Side-chain replacements in a minibinder against PemK

The target was the bacterial growth inhibitor PemK, the toxin of a toxin-antitoxin pair. Its sequence was: MVALPEPKPGLVLRYDYLWTHEAAAGQEQGKDRPTCLAAATDPQARPRFVVLLPITHTPPSGDTVGIEIPAKVKQAIGLDDEPSWVIVSEHNIDEWPNGGLSPVPGKRGEFSYGFIPPGLFATIRARFLELARAKKSGSVRR

The 76-residue minibinder started as: MSEEELLKEVKELKKEFKEFVKNLDDSDDDYEDKLIIAFIRNMIDELEEGDLDGEEAEELMKELKKAFRKFKKKKQ

Predicted complex (target, then binder):
């Protein structure tokens, strides 16, 4: 068994993300997709929790807020070449480790794509915090 | 700001932050507060790790101070 990565902010991994509208419809399982780890609780906490943001090819519209991932970043961490956004207007909360994690396709037993660069992650974090303070953030507890 | 001065300031902010969180009223169970606390702690951790270059560290310090100031204001 390959050890899971340390849950550091900016980490991109594959996770069974459940959209807020799916949870509201009574679904308990999401779909495997790239996700960005936005924050983690104290490493001494038992259980430890993480905040997970979905990455999608669907351009944000309406109340959905997203940050586009530049093509160079996607190439560097091995995401596909389709336009992608990190959604900051909703998130999943889950334990770390959790059963929703899957290995990255084409990487034997590896769970990490890599990291969002500091500058881009700062943009993601700032928008997330802005929405959280305004109570305009959707949350799904897994 | 020198690396030494930055680390000293981070340690002071960390102490202030821990004291602030410790003294929060437990009946004030705002979910968003828990999120903000996690982000602030993660920014502090990143600054303490020392892997950022000088410009990145200064920008993160500014962001940390802003986030903590807004959090203190939110909590009175």
């Amino acid at each position: 068994m390959v050890a899971l990565p340390e849950p550091k902010p900016g980490l991109v991994l594959r996770y069974d993300y459940l959209w807020t509208h799916e949870a509201a419809a009574g679904q308990e399982q999401g779909k495997d997709r790239p996700t960005c780890l936005a924050a983690a609780t104290d490493p001494q906490a038992r259980p430890r929790f993480v905040v997970l943001l979905p990455i999608t090819h669907t351009p944000p519209s309406g109340d959905t807020v997203g940050i586009e991932i530049p093509a160079k970043v996607k190439q560097a961490i091995g995401l596909d070449d389709e336009p992608s956004w990190v959604i900051v207007s909703e998130h999943n909360i889950d334990e770390w480790p959790n059963g929703g994690l899957s290995p990255v396709p084409g990487k034997r037993g590896e769970f990490s794509y890599g990291f969002i660069p500091p500058g881009l992650f700062a943009t993601i974090r700032a928008r997330f915090l802005e929405l959280a303070r305004a109570k305009k953030s959707g949350s799904v507890r897994r | 700001m020198s690396e030494e001065e930055l680390l000293k300031e981070v340690k002071e902010l960390k102490k202030e932050f821990k004291e602030f969180v410790k003294n929060l009223d437990d009946s004030d169970d705002d979910y968003e507060d828990k999120l903000i606390i996690a982000f602030i702690r993660n920014m502090i951790d990143e600054l303490e790790e020392g892997d950022l270059d000088g410009e990145e560290a200064e920008e993160l310090m500014k962001e940390l101070k802003k986030a903590f100031r807004k959090f203190k204001k939110k909590k009175q």

The site combined a helical stretch of PemK bearing Arg125, Phe128, Leu129 and Arg133 with strand residues, including Ala38 to Ala40, Val51 and His91, and loops carrying Lys8 and Lys135. All structures and binding effects described here were computed, not measured. Each variant was compared with the parent sequence, meaning the best design up to that point.

The first variant, E63Y, replaced a glutamate in binder helix 3 that formed a salt bridge with target Arg125. Predicted affinity fell. The tyrosine lay against target Ala126 and Leu129, but the bridge was gone, as were contacts from binder Asp30 to target Lys135 and binder Lys70 to target Arg133. The new packing apparently did not repay those losses.

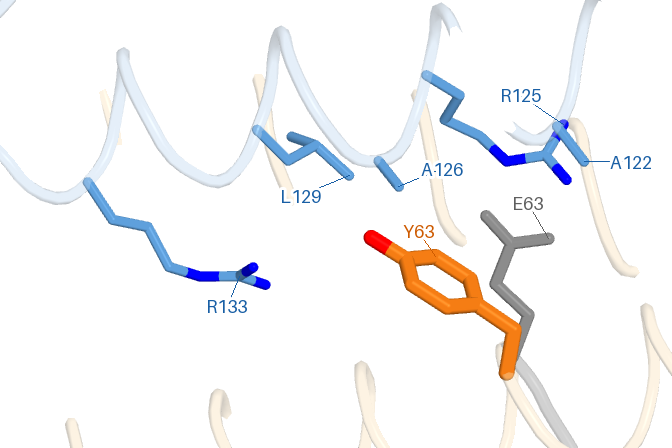
E63Y is shown near target Arg125, Ala126 and Leu129, with the old side chain gray, the new one orange and target residues blue. The close-ups each come from a single predicted structure, whose polar contacts are dashed; some don't hold up in repeat predictions, and the text doesn't count them.

Next came S27K, D30S, R41K and E63Q together. Binder Ser27 had no steady contact, Asp30 and Glu63 paired with target Lys135 and Arg125, and binder Arg41 hydrogen-bonded to the backbone of target Ala40 while touching Thr41 and Asp42. The set was predicted to diminish binding. Lys41 paired with target Asp42, and Gln63 hydrogen-bonded to target Arg125 and the Ala122 backbone, while Lys27 and Ser30 stayed free. Target Lys135 lost its bridges to both binder Asp30 and Glu32, a plausible cost, although no replacement was isolated.

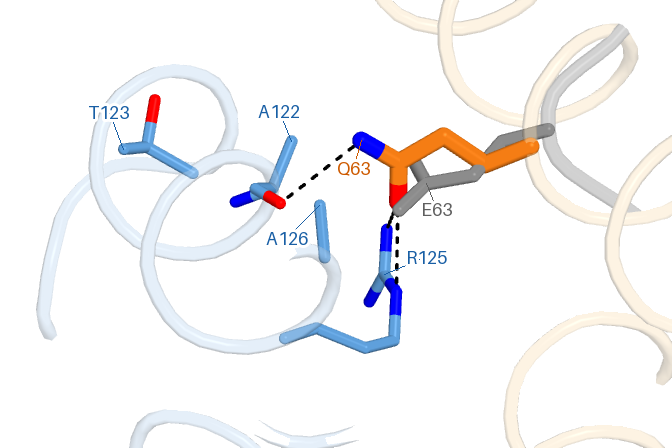
E63Q is shown with target Ala122 and Arg125.

Y31L, L35M, F39Y and E63Y were then combined. In binder helix 2, Tyr31 hydrogen-bonded to target His91 and Ser139, Leu35 touched target Phe128, and Phe39 sat among target Ala38, Ala39, Arg125, Phe128 and Leu129. Binder Glu63 held its bridge to Arg125. Predicted affinity fell sharply, and the complex could not be modelled reliably. Losing hydrogen bonds and pushing a hydroxyl into a largely nonpolar pocket may both have contributed.

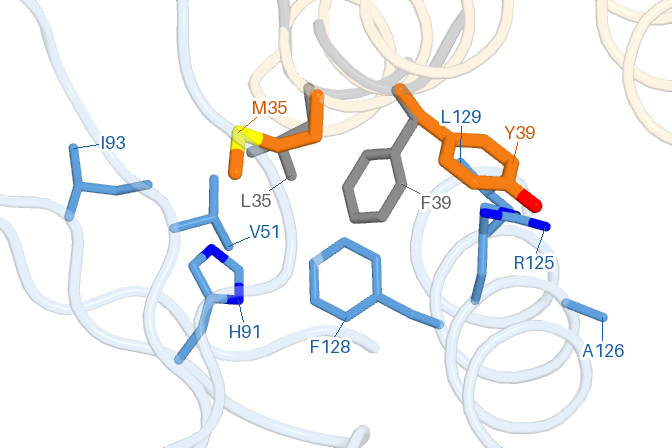
F39Y and L35M are overlaid on the parent's pose near target Val51, Phe128 and Leu129.

I36A shortened a helix 2 side chain that only grazed target Leu129 and Arg133. This replacement was predicted to diminish binding. The alanine made no lasting contact, and the bridge from binder Asp30 to target Lys135 disappeared, though binder Ala38 now met target Thr41. Even a marginal isoleucine may have helped seat the helix.

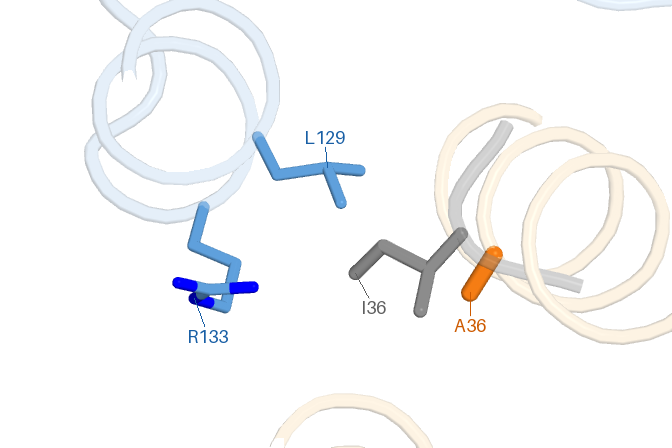
I36A is shown beside target Leu129 and Arg133.

F39R put a charge in place of the binder ring lodged between the target's strand alanines and its helix. Predicted affinity dropped steeply, leaving no trustworthy binding geometry. The likely reason was the cost of stripping water from arginine to bury it beside target Phe128 and Leu129, with the positive Arg125 close by.

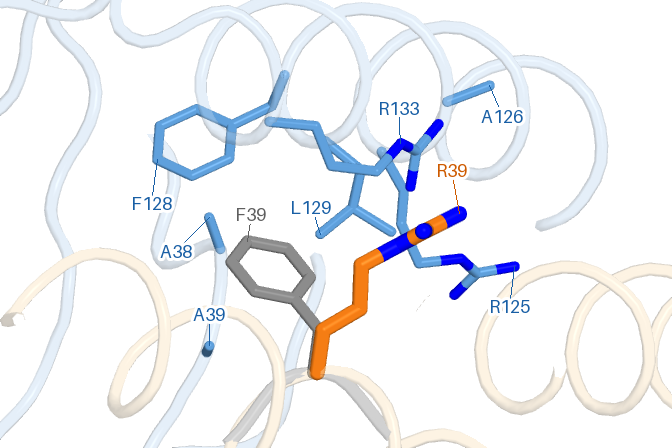
F39R is overlaid on the parent's pose among target Arg125, Phe128 and Leu129.

L35Y enlarged the binder residue resting on target Phe128. Predicted affinity fell. The tyrosine reached target Val51, His91 and Ile93 as well as Phe128, and binder Ala38 met target Thr41, but binder Tyr31 lost its packing against target Ser139. The larger ring may have crowded its neighbour, so touching more residues did not mean fitting better.

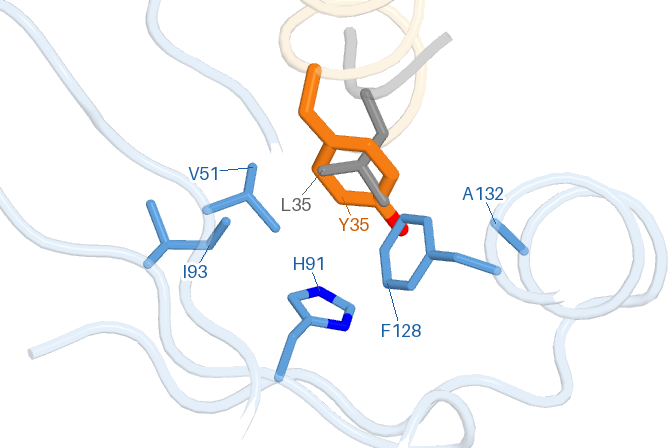
L35Y is shown with target Val51, His91, Ile93 and Phe128.

K74L changed a helix 3 lysine that had no steady partner on PemK. It was predicted to boost binding, and this variant became the parent sequence. Leu74 rested against target Arg133, binder Ile36 settled onto target Leu129 and Arg133, and binder Glu32 added packing with target Lys135. Arginine has a nonpolar stem, and leucine probably covered it while also removing a positive charge from the neighbourhood.

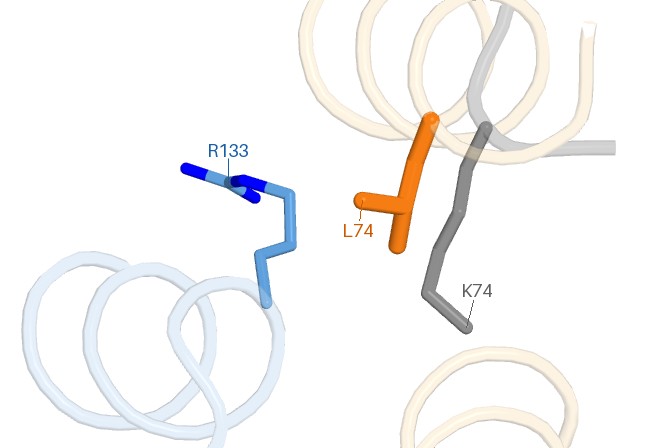
K74L is shown beside target Arg133.

The next variant carried L35V, F39I, E56D and L60M. Binder Leu35 and Phe39 occupied the patch around target Phe128, while Glu56 and Leu60 only brushed target Pro118 and Arg125, respectively. Predicted affinity was about unchanged, so the parent sequence stayed. Val35 touched target Val51 and Phe128. Ile39 kept the target helix contacts but lost the strand alanines, and binder Asn42 also lost target Ala39. Asp56 was free and Met60 remained marginal. The patch seemed to tolerate smaller nonpolar residues, at least in this combination.

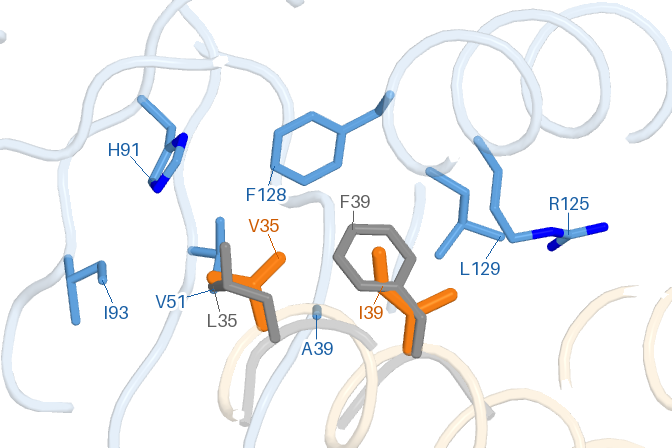
F39I and L35V are shown with target Val51, Arg125, Phe128 and Leu129.

E46T replaced a helix 2 glutamate with no stable target contact. The change was predicted to diminish binding. Threonine made no contact either, so the interface did not explain the result. Its weaker preference for helices was one possibility.

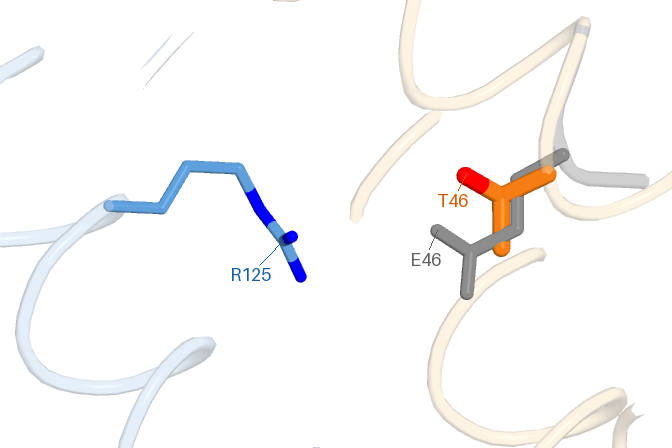
E46T is shown near target Arg125.

A38L, E56D, E63Q and A67E came as a group. Binder Ala38 lightly touched target Ala39 and Ala40, Glu56 grazed target Pro118, and Ala67 grazed target Leu129. Binder Glu63 lay against target Ala122 and bridged to Arg125. Predicted affinity rose, and all four replacements joined K74L in the parent sequence.

Leu38 covered target Ala39, Ala40 and Thr41, Asp56 met target Pro118, and Gln63 hydrogen-bonded to target Arg125 and the Ala122 backbone. Glu67 lay on target Leu129 and formed a salt bridge with Arg133, while binder Phe39 gained target Val51. Filling space over the strand and pairing the arginine both looked useful, but credit could not be divided. E56D and E63Q had each appeared earlier in sets that brought no gain.

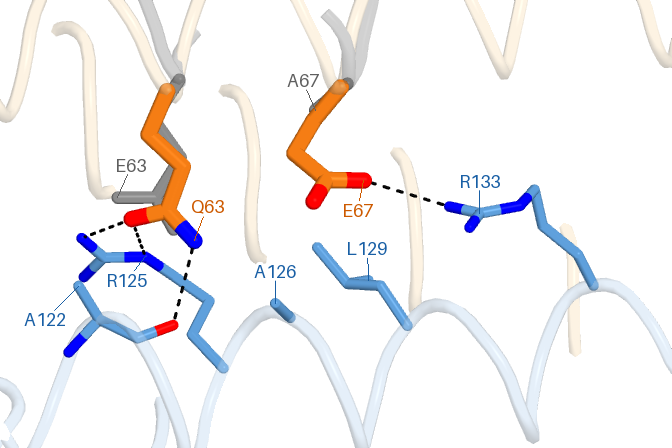
E63Q and A67E are shown with target Ala122, Arg125, Leu129 and Arg133.

A57S altered a helix 3 alanine that made no target contact. Predicted affinity held level, and the replacement was not kept. The serine was also away from PemK, presumably leaving its hydroxyl nothing to add.

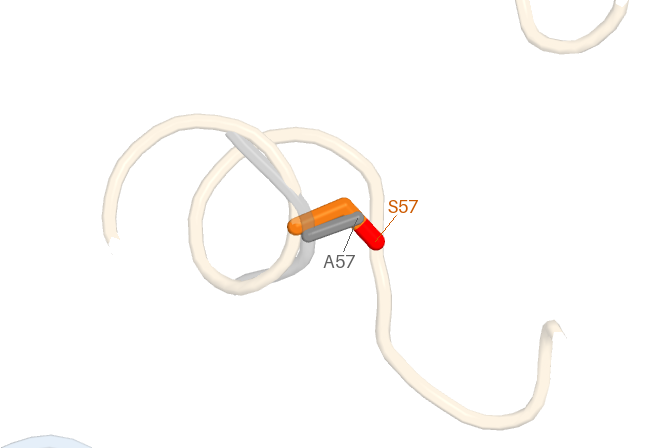
A57S is shown with no target residue close enough to draw.

D45K reversed the charge of a helix 2 residue lacking a steady partner. It made little difference to predicted binding and was left behind. Lysine reached target Pro43 while binder Ile36 lost a contact with target Ala132, possibly an even trade.

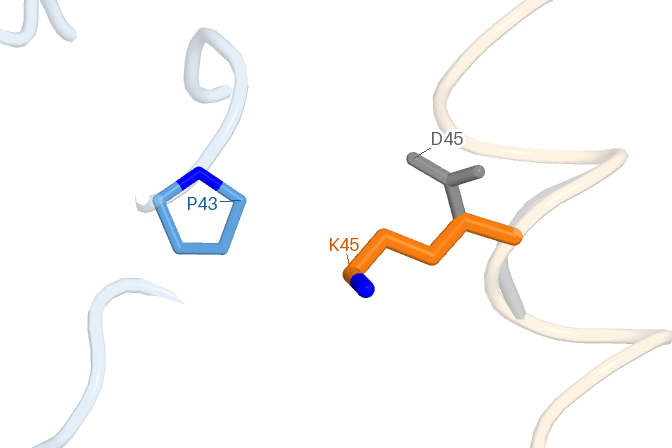
D45K is shown beside target Pro43.

D53S removed a charge from a binder loop position clear of the target. With predicted affinity essentially the same, the parent sequence stood. Serine was equally out of reach, which probably explained the indifference.

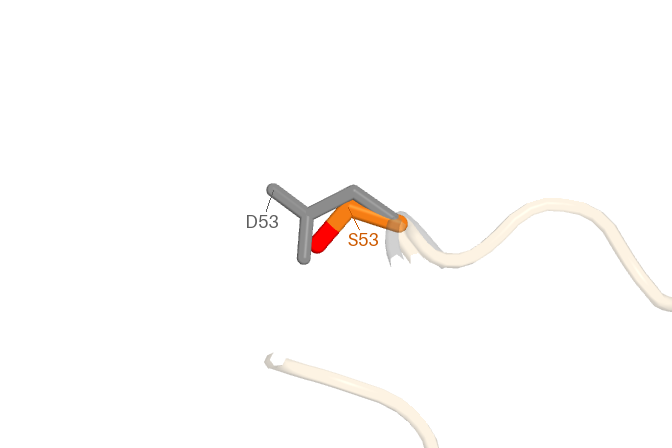
D53S is shown without any nearby target residue.

Another variant combined E32F, L35E, N42T and E67Y. Binder Glu32 and Glu67 bridged to target Lys135 and Arg133, and Leu35 rested on target Phe128. Binder Asn42 touched target Pro9 and Ala39 and hydrogen-bonded to the Ala40 backbone. The combination was predicted to diminish binding greatly, and no dependable pose emerged. Removing salt bridges while placing a carboxylate in the nonpolar patch was a likely cause, though the individual costs were unknown.

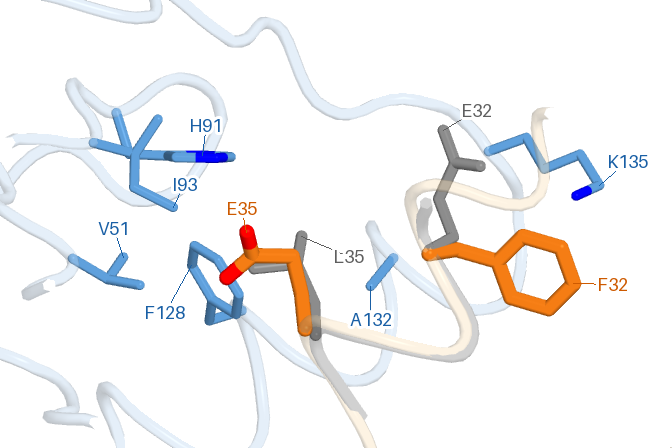
E32F and L35E are overlaid on the parent's pose near target Phe128, Ala132 and Lys135.

Y31H exchanged the binder ring that both touched and hydrogen-bonded to target His91 and Ser139. Predicted affinity hardly moved, and tyrosine was retained. Histidine held on to Ser139 but lost His91, suggesting that a smaller polar ring could serve here.

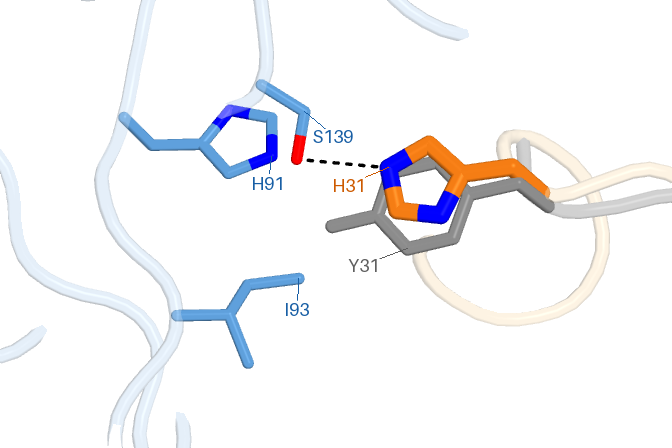
Y31H is shown with target His91 and Ser139.

D26P changed a binder loop residue with no target partner. Predicted binding stayed much the same, and so did the parent sequence. Proline made no contact either, and the loop apparently accommodated its rigid backbone.

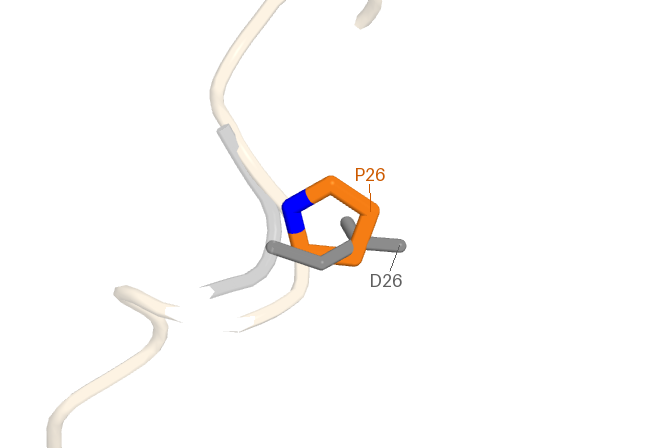
D26P is shown with no target residue in range.

D28K reversed a charge in the same loop, again at a position off the interface. It was predicted to be roughly neutral for binding and was not adopted. The lysine found no partner, probably being too distant for its charge to matter.

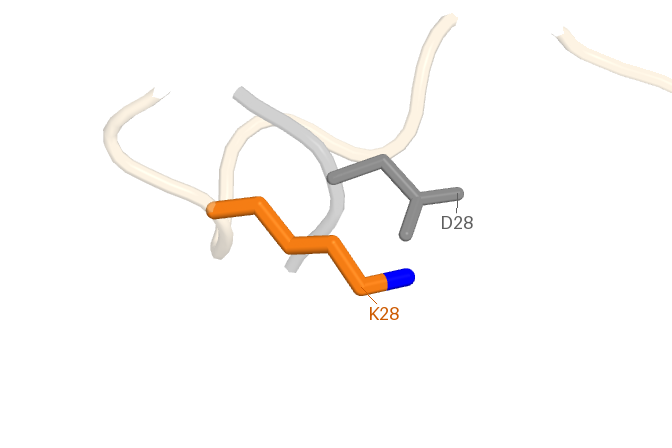
D28K is shown with no target residue nearby.

N42E, M43Q, E46S and K70I were made together. Binder Asn42 held target Pro9, Ala39 and the Ala40 backbone. Binder Met43 lay on target Arg125, which Glu46 grazed, and binder Lys70 touched target Arg133 despite their like charges. Predicted affinity fell a long way. Glu42, Gln43 and Ile70 kept the same partners and Ser46 had none, while binder Ile36 lost target Ala132 and binder Phe39 lost target Val51. These modest shifts did not fully explain the drop. Partly burying a charge at position 42 and making position 43 more polar may have been costly.

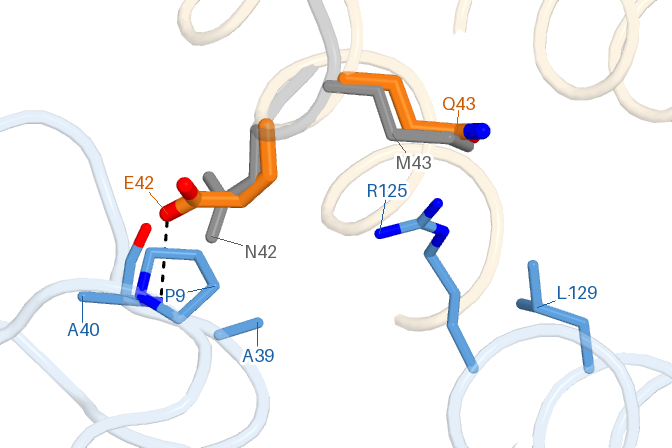
N42E and M43Q are shown with target Pro9, Ala39, Ala40 and Arg125.

The best design overall carried A38L, E56D, E63Q, A67E and K74L. It had a confidently modelled interface and was predicted to bind far better than the start. Its sequence was: MSEEELLKEVKELKKEFKEFVKNLDDSDDDYEDKLIILFIRNMIDELEEGDLDGEDAEELMKQLKKEFRKFKKLKQ

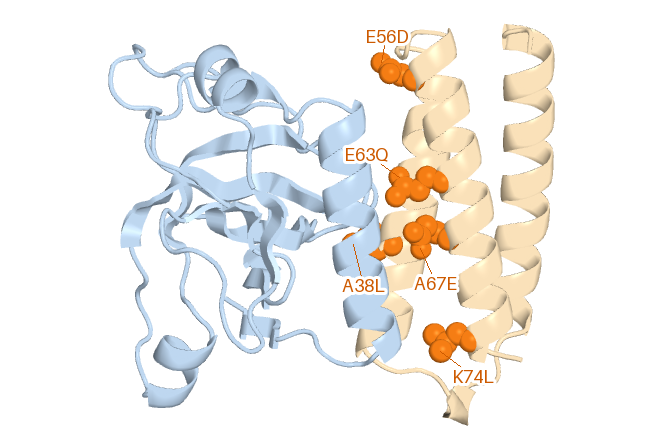
The final complex is shown with PemK pale blue, the binder pale orange and the replaced side chains as orange spheres.

The predictions favored a nonpolar centre on binder helix 2, with Phe39 and Leu35 against target Phe128, Ile36 on target Leu129 and Arg133, and Leu38 over target Ala39 to Thr41. Around it, the preferred design had hydrogen-bonding side chains at binder positions 31 (tyrosine or histidine), 42 and 63, and Met43 along target Arg125. Its acids faced the target's basic rim, with binder Asp30 and Glu32 at Lys135, Glu49 at Lys8 and Glu67 at Arg133. Leucine at binder position 74, also against Arg133, was the one gain traced to a single replacement.

The predictions disfavored arginine at binder position 39, tyrosine at 35 or 63, alanine at 36 and threonine at 46, along with combinations that put glutamate at 35 or 42 or left target Lys135 unpaired. The replacements tried at binder positions 26, 28, 45, 53 and 57 made little predicted difference.